Mutating a minibinder against a GIY-YIG domain-containing protein

The target is a GIY-YIG domain-containing protein: MFIVYAIYNQKHGKMYIGQTSNLEERLRLHQEHVFQGYTSQFDGEWILIYSERALTRRSAIEREKQLKSYRGREFVKTHIPR

The starting minibinder is: SRKERFARIVREAAERLFRRASPTLGEEEVQEKLLDLAAEISLMSGVDVSVEVEDGELGIEIPGLEAEDLEELTEESIREIARRVRAQ

In silico complex, binder last:
Amino acid sequence: MFIVYAIYNQKHGKMYIGQTSNLEERLRLHQEHVFQGYTSQFDGEWILIYSERALTRRSAIEREKQLKSYRGREFVKTHIPR
Amino acid sequence: SRKERFARIVREAAERLFRRASPTLGEEEVQEKLLDLAAEISLMSGVDVSVEVEDGELGIEIPGLEAEDLEELTEESIREIARRVRAQ
Repeated sequence: MFIVYAIYNQKHGKMYIGQTSNLEERLRLHQEHVFQGYTSQFDGEWILIYSERALTRRSAIEREKQLKSYRGREFVKTHIPR
Repeated sequence: SRKERFARIVREAAERLFRRASPTLGEEEVQEKLLDLAAEISLMSGVDVSVEVEDGELGIEIPGLEAEDLEELTEESIREIARRVRAQ
């Protein structure tokens, strides 16, 4: 089982959408800046704002794509806390 | 190393696509192409690759490179990925 998720960095106003089979571990790695990529460029807390389940890795990847579209990102942004 | 070469192939392909398409195509079409590229690489390599386009900026994340399960990232798979991304 997979989770499609979105995290938000309030300090920089940045959003990241991904998928994983272990959400808790993945969120820790983002917060600890283990990944040398997009999320590590922005200090501050990355908070979870959205998640949903997907049955397979392929369907999680397809859903991640949908959420990263213009309309998908607008949907995810409605979950950013005030 | 294999990790460094894979990461370079992914970043270069995404950056080239983004730069080439952004001046001439609609933002949504550019995004769709980048998302298709990332999804294809993820499925081919077993290594999670993510791209973000936000506020006109391209962001790239390769979470799978920090995982211990990089045995699927072989010299042969890297060459196949490079061939595939060059063809697109």

All structures and outcomes here are computed predictions, and none has been checked by experiment.

1. What does Q31F do in the binder's second helix, where Q31 hydrogen-bonds to the backbone of target K68? Computed binding is essentially unchanged, so the starting design remains the incumbent, the best design so far. The ring rests against target K68, apparently a fair trade for the hydrogen bond, although binder D48 loses its salt bridge to target R57.

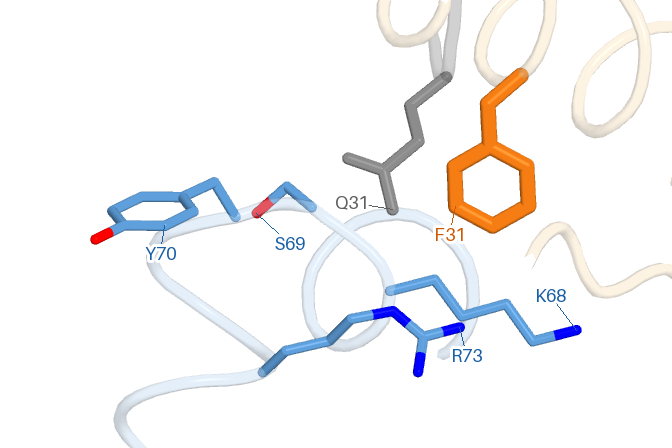
Q31F beside target K68, Y70 and R73, with the old side chain gray, the new one orange and target residues blue. Throughout, dashed lines are the polar contacts of just the one model drawn; the text counts only contacts that most of the models share.

2. How does L35F fare in the same helix, where the leucine lies against target K65 and K68? The variant underperforms in silico. It cannot be placed reliably on the target, so crowding by the larger ring is only a possibility.

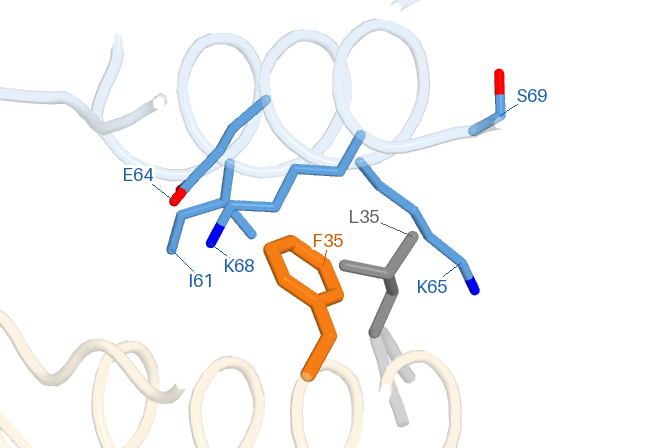
L35F with target E64, K65 and K68.

3. What follows from Q31K+V53D, which replaces the glutamine bonded to target K68 and a first-strand valine with no lasting target contact? Computed binding drops sharply, and no dependable arrangement emerges. Lysine may be repelled by this basic patch, and aspartate generally suits strands poorly, but their effects cannot be separated.

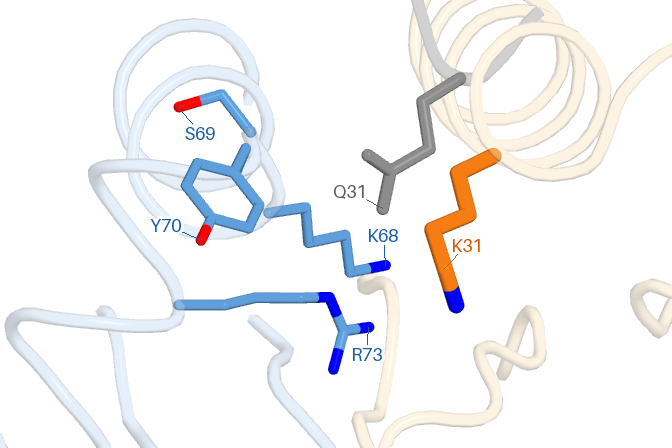
Q31K overlaid on the earlier design's pose, near target K68, Y70 and R73.

4. What about L35F+E52V, changing the leucine beside target K65 and K68 and a first-strand glutamate salt-bridged to target K68 and R73? The modelled interaction weakens. The binder shifts, its phenylalanine meeting target E64 and K65 while its valine only grazes K68. Losing the glutamate's salt bridges may matter, though L35F is already unfavorable alone.

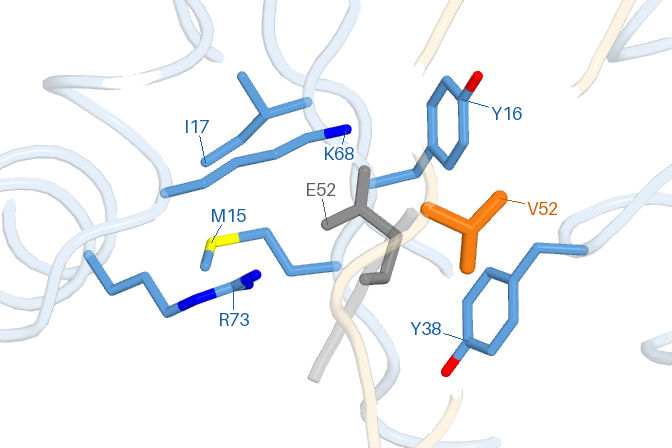
E52V among target I17, Y38, K68 and R73.

5. What happens with L43F, at a second-helix leucine nestled against target R58 and I61? The mutation is expected to reduce affinity. Its contacts are uncertain, but this patch may accommodate a branched aliphatic side chain more readily than a ring.

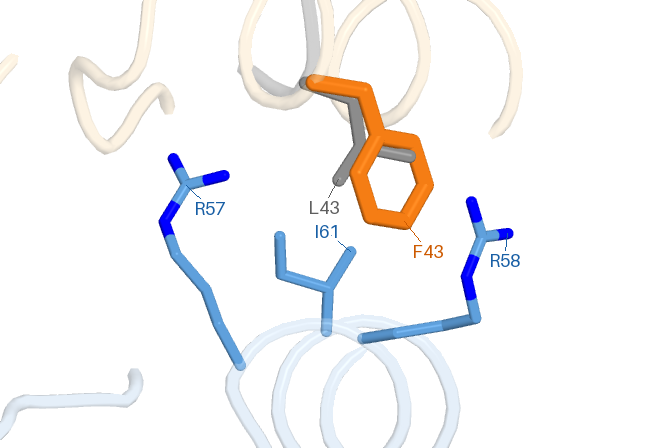
L43F next to target R57, R58 and I61.

6. How does E52W+V53E compare, altering the glutamate that engages target I17, Y38, K68 and R73, along with its noncontacting neighbor? It underperforms heavily in silico and yields no trustworthy complex. Tryptophan cannot make the old salt bridges, and glutamate at binder position 53 might unsettle the fold; either could contribute.

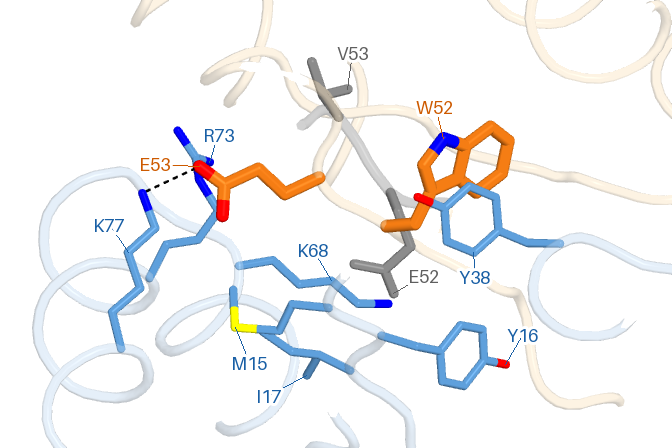
E52W+V53E with target I17, Y38, K68 and R73.

7. What is the effect of E66P, in a binder loop that leans on target V34 and F35? Computed binding goes down. Proline may constrain the loop awkwardly, but the placement is too uncertain for contacts to explain the result.

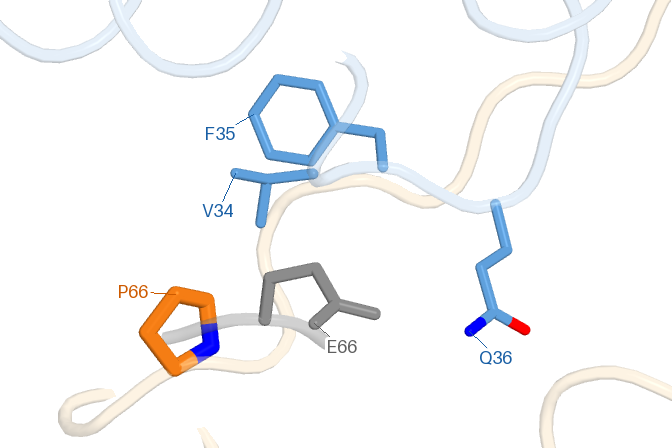
E66P superimposed on the earlier design's pose, beside target V34, F35 and Q36.

8. What does L35E bring, putting an acid where leucine touches target K65 and K68? The modelled interaction gets weaker. Glutamate still touches both lysines and adds a salt bridge to K68, while binder E52 stops packing against that lysine. These contacts do not readily explain the decline; perhaps the new pairing fails to repay the cost of shedding water.

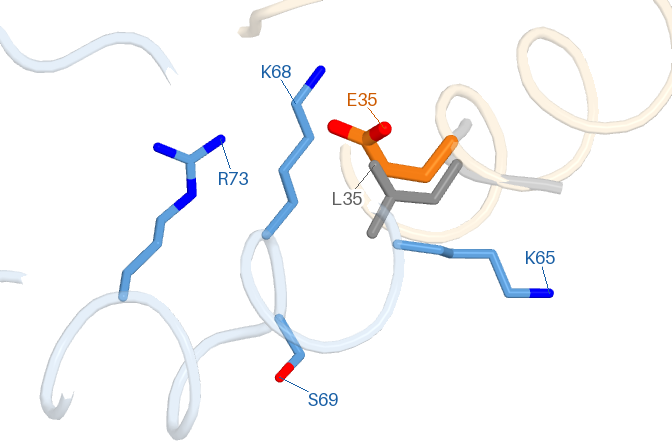
L35E facing target K65, K68 and R73.

9. How does the binder's second strand take P63D, given that the proline sits against target R26 and F35? The variant underperforms in silico, with no reliable bound geometry. Although an arginine is nearby, a charged group may be poorly suited to lying beside the target's phenylalanine.

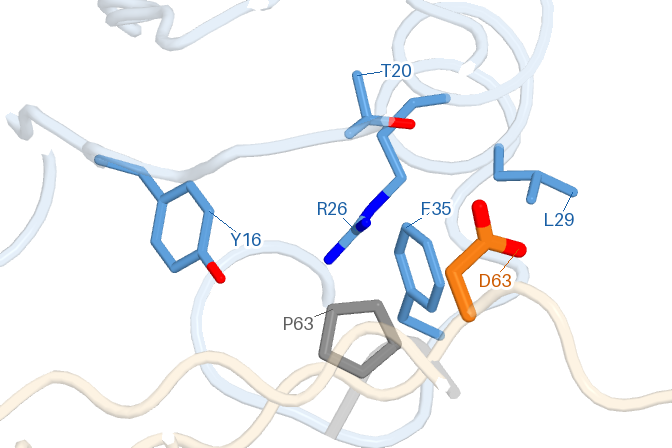
P63D near target Y16, R26 and F35.

10. And P63A, at that same contact with target R26 and F35? Computed binding goes up, making this variant the incumbent. Alanine keeps both contacts, the backbone of binder V47 bonds to target R57, and binder E61 reaches target H30, while binder E66 leaves target V34 and F35. A small residue without proline's constraint may let the strand settle more comfortably.

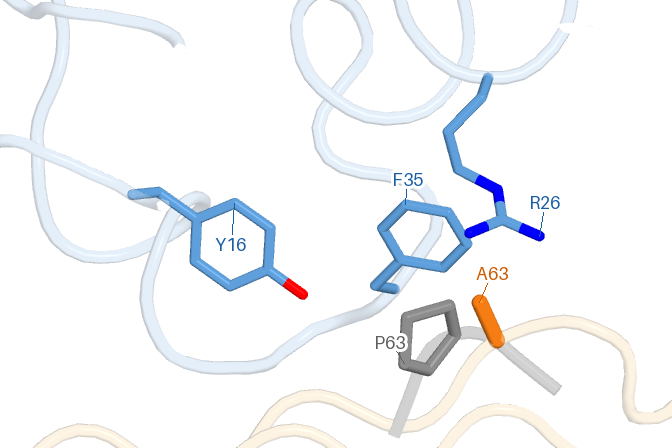
P63A near target Y16, R26 and F35.

11. What comes of Q31F+M44E, replacing the glutamine bonded to target K68 and a second-helix methionine without a persistent target contact? The pair outperforms the incumbent in silico, and both mutations carry forward. Binder F31 lies against target K68, while binder E44 finds no regular partner. Added negative charge may complement this basic surface, but neither mutation earns sole credit: Q31F alone appears only without P63A, and M44E never appears alone.

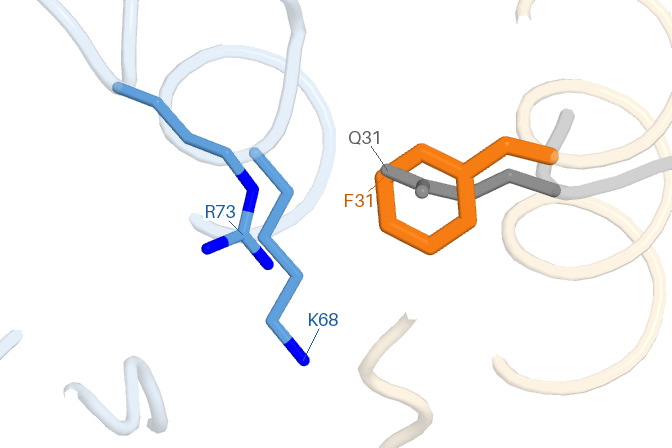
Q31F alongside target K68 and R73.

12. What results from L35A, shortening the side chain that meets target K65 and K68? It is expected to enhance affinity and joins the incumbent. Alanine only brushes K65, but binder E28 now contacts target Y70 and binder F31 reaches target R73. Since phenylalanine and glutamate both fare worse than leucine in the starting design, a small residue here plausibly helps the helix seat itself.

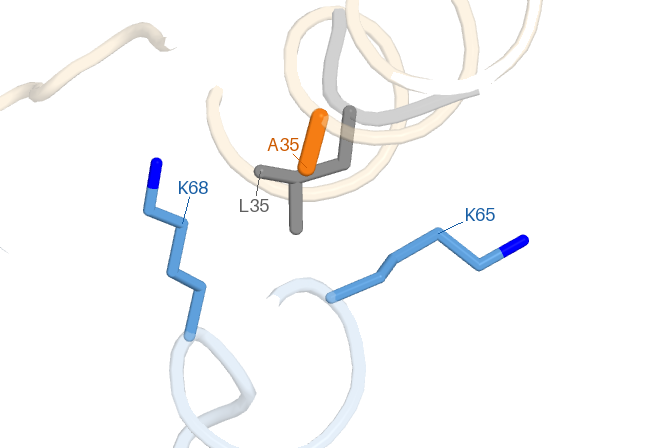
L35A opposite target K65 and K68.

13. Where does V47S+E52D lead, when the loop valine's backbone bonds to target R57 and the glutamate engages target Y16, I17, Y38 and K68? The modelled interaction becomes much weaker, and the binder's placement is unresolved. Aspartate may keep the charge but lack the reach, or serine may loosen the loop.

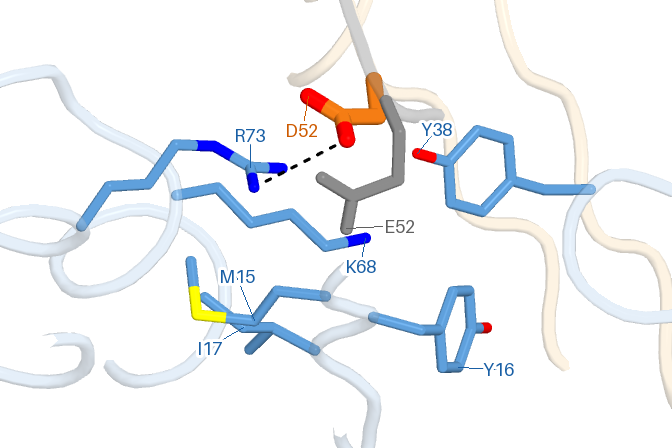
E52D among target Y16, I17, Y38 and K68.

14. What does E61Q do to a second-strand residue that hydrogen-bonds to target H30, Y38 and T39 while touching Y16, F35 and G37? Computed binding falls steeply. Glutamine retains the bonds to Y38 and T39 but loses H30 and the packing against Y38, and binder S50 loses its bond to target I17. With shape nearly conserved, the site appears to favor the carboxylate itself.

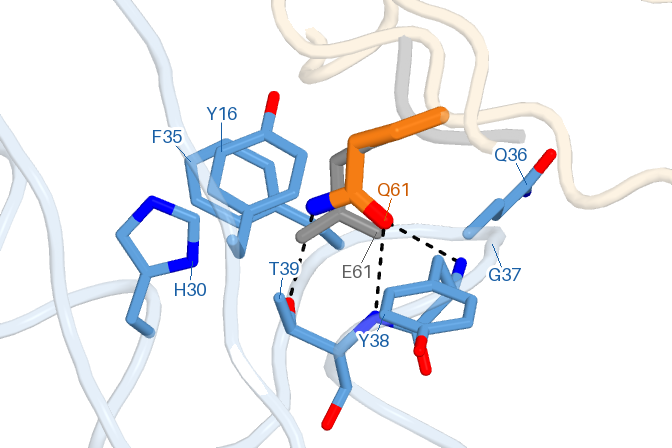
E61Q surrounded by target Y16, H30, F35, Y38 and T39.

15. How does S42M play out in the second helix, where the serine's backbone bonds to target R57? It is expected to reduce affinity greatly. Methionine touches target I61, but the R57 bond disappears, as do the bonds from binder S50 and E52 to the backbone of target I17. The extra bulk may disturb the first strand's fit.

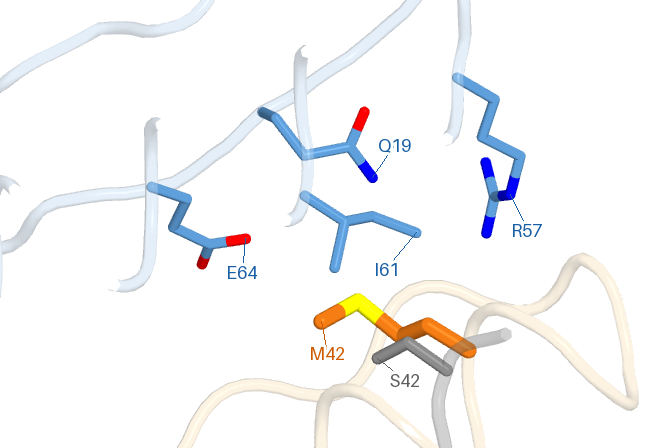
S42M with target Q19, R57, I61 and E64.

16. What of A63Q, where the incumbent's alanine touches target F35? This variant underperforms in silico. Glutamine keeps that contact and adds hydrogen bonds to target Y16 and R26, so the contacts offer no clear explanation. Together with P63D and P63A, the result suggests a preference for a small nonpolar residue.

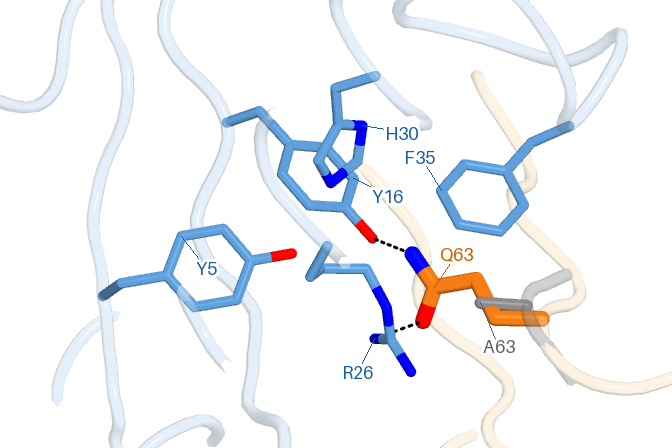
A63Q beside target Y16, R26 and F35.

17. What changes with F31Y+G46A, at the ring lying against target K68 and R73 and a loop glycine whose backbone bonds to target R57? Computed binding holds about level, and the incumbent stays. Tyrosine adds a hydrogen bond to R73, while alanine scarcely reaches R57 and binder S45 takes over the backbone bond. The mutations may offset each other, or each may matter little.

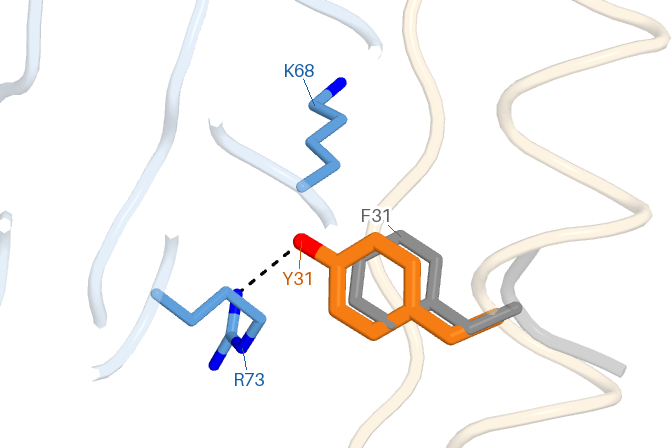
F31Y alongside target K68 and R73.

18. How does E61Y fare at the glutamate held among target Y16, H30, F35, G37, Y38 and T39? The modelled interaction weakens markedly, leaving no dependable picture of the complex. Tyrosine may be too large, but like E61Q it also removes the carboxylate, a likely common cause.

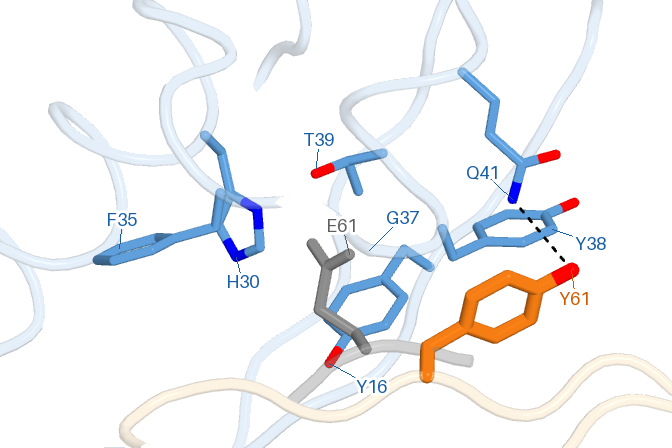
E61Y amid target Y16, H30, F35, Y38 and T39.

19. What happens with D36N+D48P, where the helical aspartate pairs with target K65, and the first-strand aspartate with R26 and R57 while also bonding to Q19? Computed binding plunges, and the new contacts cannot be established. Both mutations remove charges that complement the target, and proline may also distort the strand, so neither can be singled out.

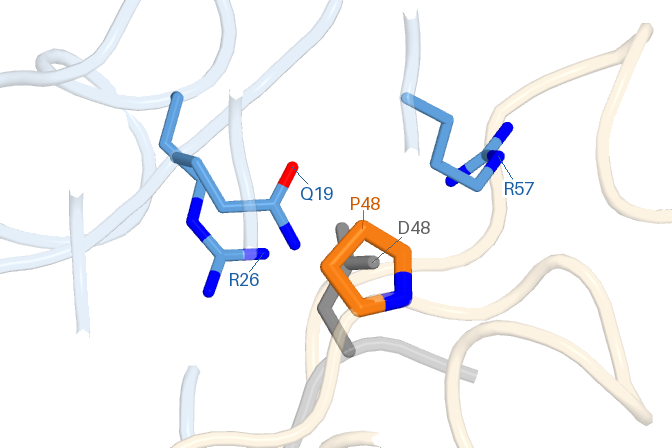
D48P near target Q19, R26 and R57.

The overall best design carries Q31F+L35A+M44E+P63A and far outperforms the start in silico: SRKERFARIVREAAERLFRRASPTLGEEEVFEKLADLAAEISLESGVDVSVEVEDGELGIEIAGLEAEDLEELTEESIREIARRVRAQ

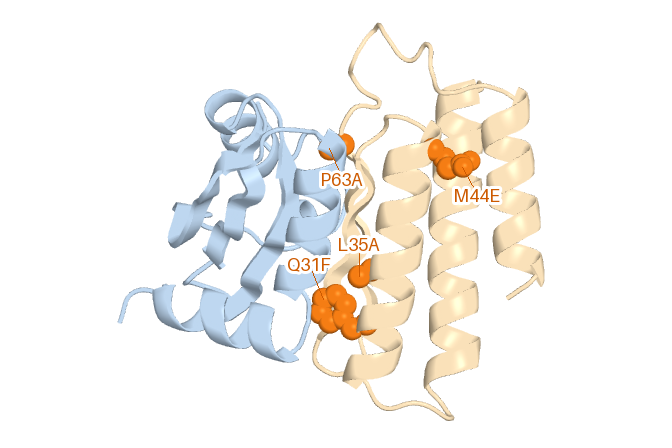
The final complex, with the target pale blue, the binder pale orange and side chains that differ from the start as orange spheres.

The predictions favor a binder that meets this basic target with well-placed acids. In the confidently modelled final complex, binder D36 pairs with target K65, binder D48 with target R26 and R57, binder E52 with target K68, and binder E28 with target R73. The clearest case is binder E61, bonded to target H30, Y38 and T39, where even glutamine is very costly. Evidence for binder positions 36, 48 and 52 is less direct, coming from double mutations. Hydrogen bonds from binder S50 and the backbones of binder S42, G46, V47, V51 and I60 complete the polar network.

Elsewhere on the binder, the predictions favor alanine at 35 and 63, serine over methionine at 42, and leucine over phenylalanine at 43. An aromatic ring at 31 fits against target K68 and R73, with a gain seen when phenylalanine arrives together with glutamate at binder position 44. The changes to avoid are added bulk at 35, 42 or 43, an acid at 35, polar residues at 63, proline at 66 and loss of the carboxylate at 61. Acids at 53 are also suspect, though they appear only alongside other mutations.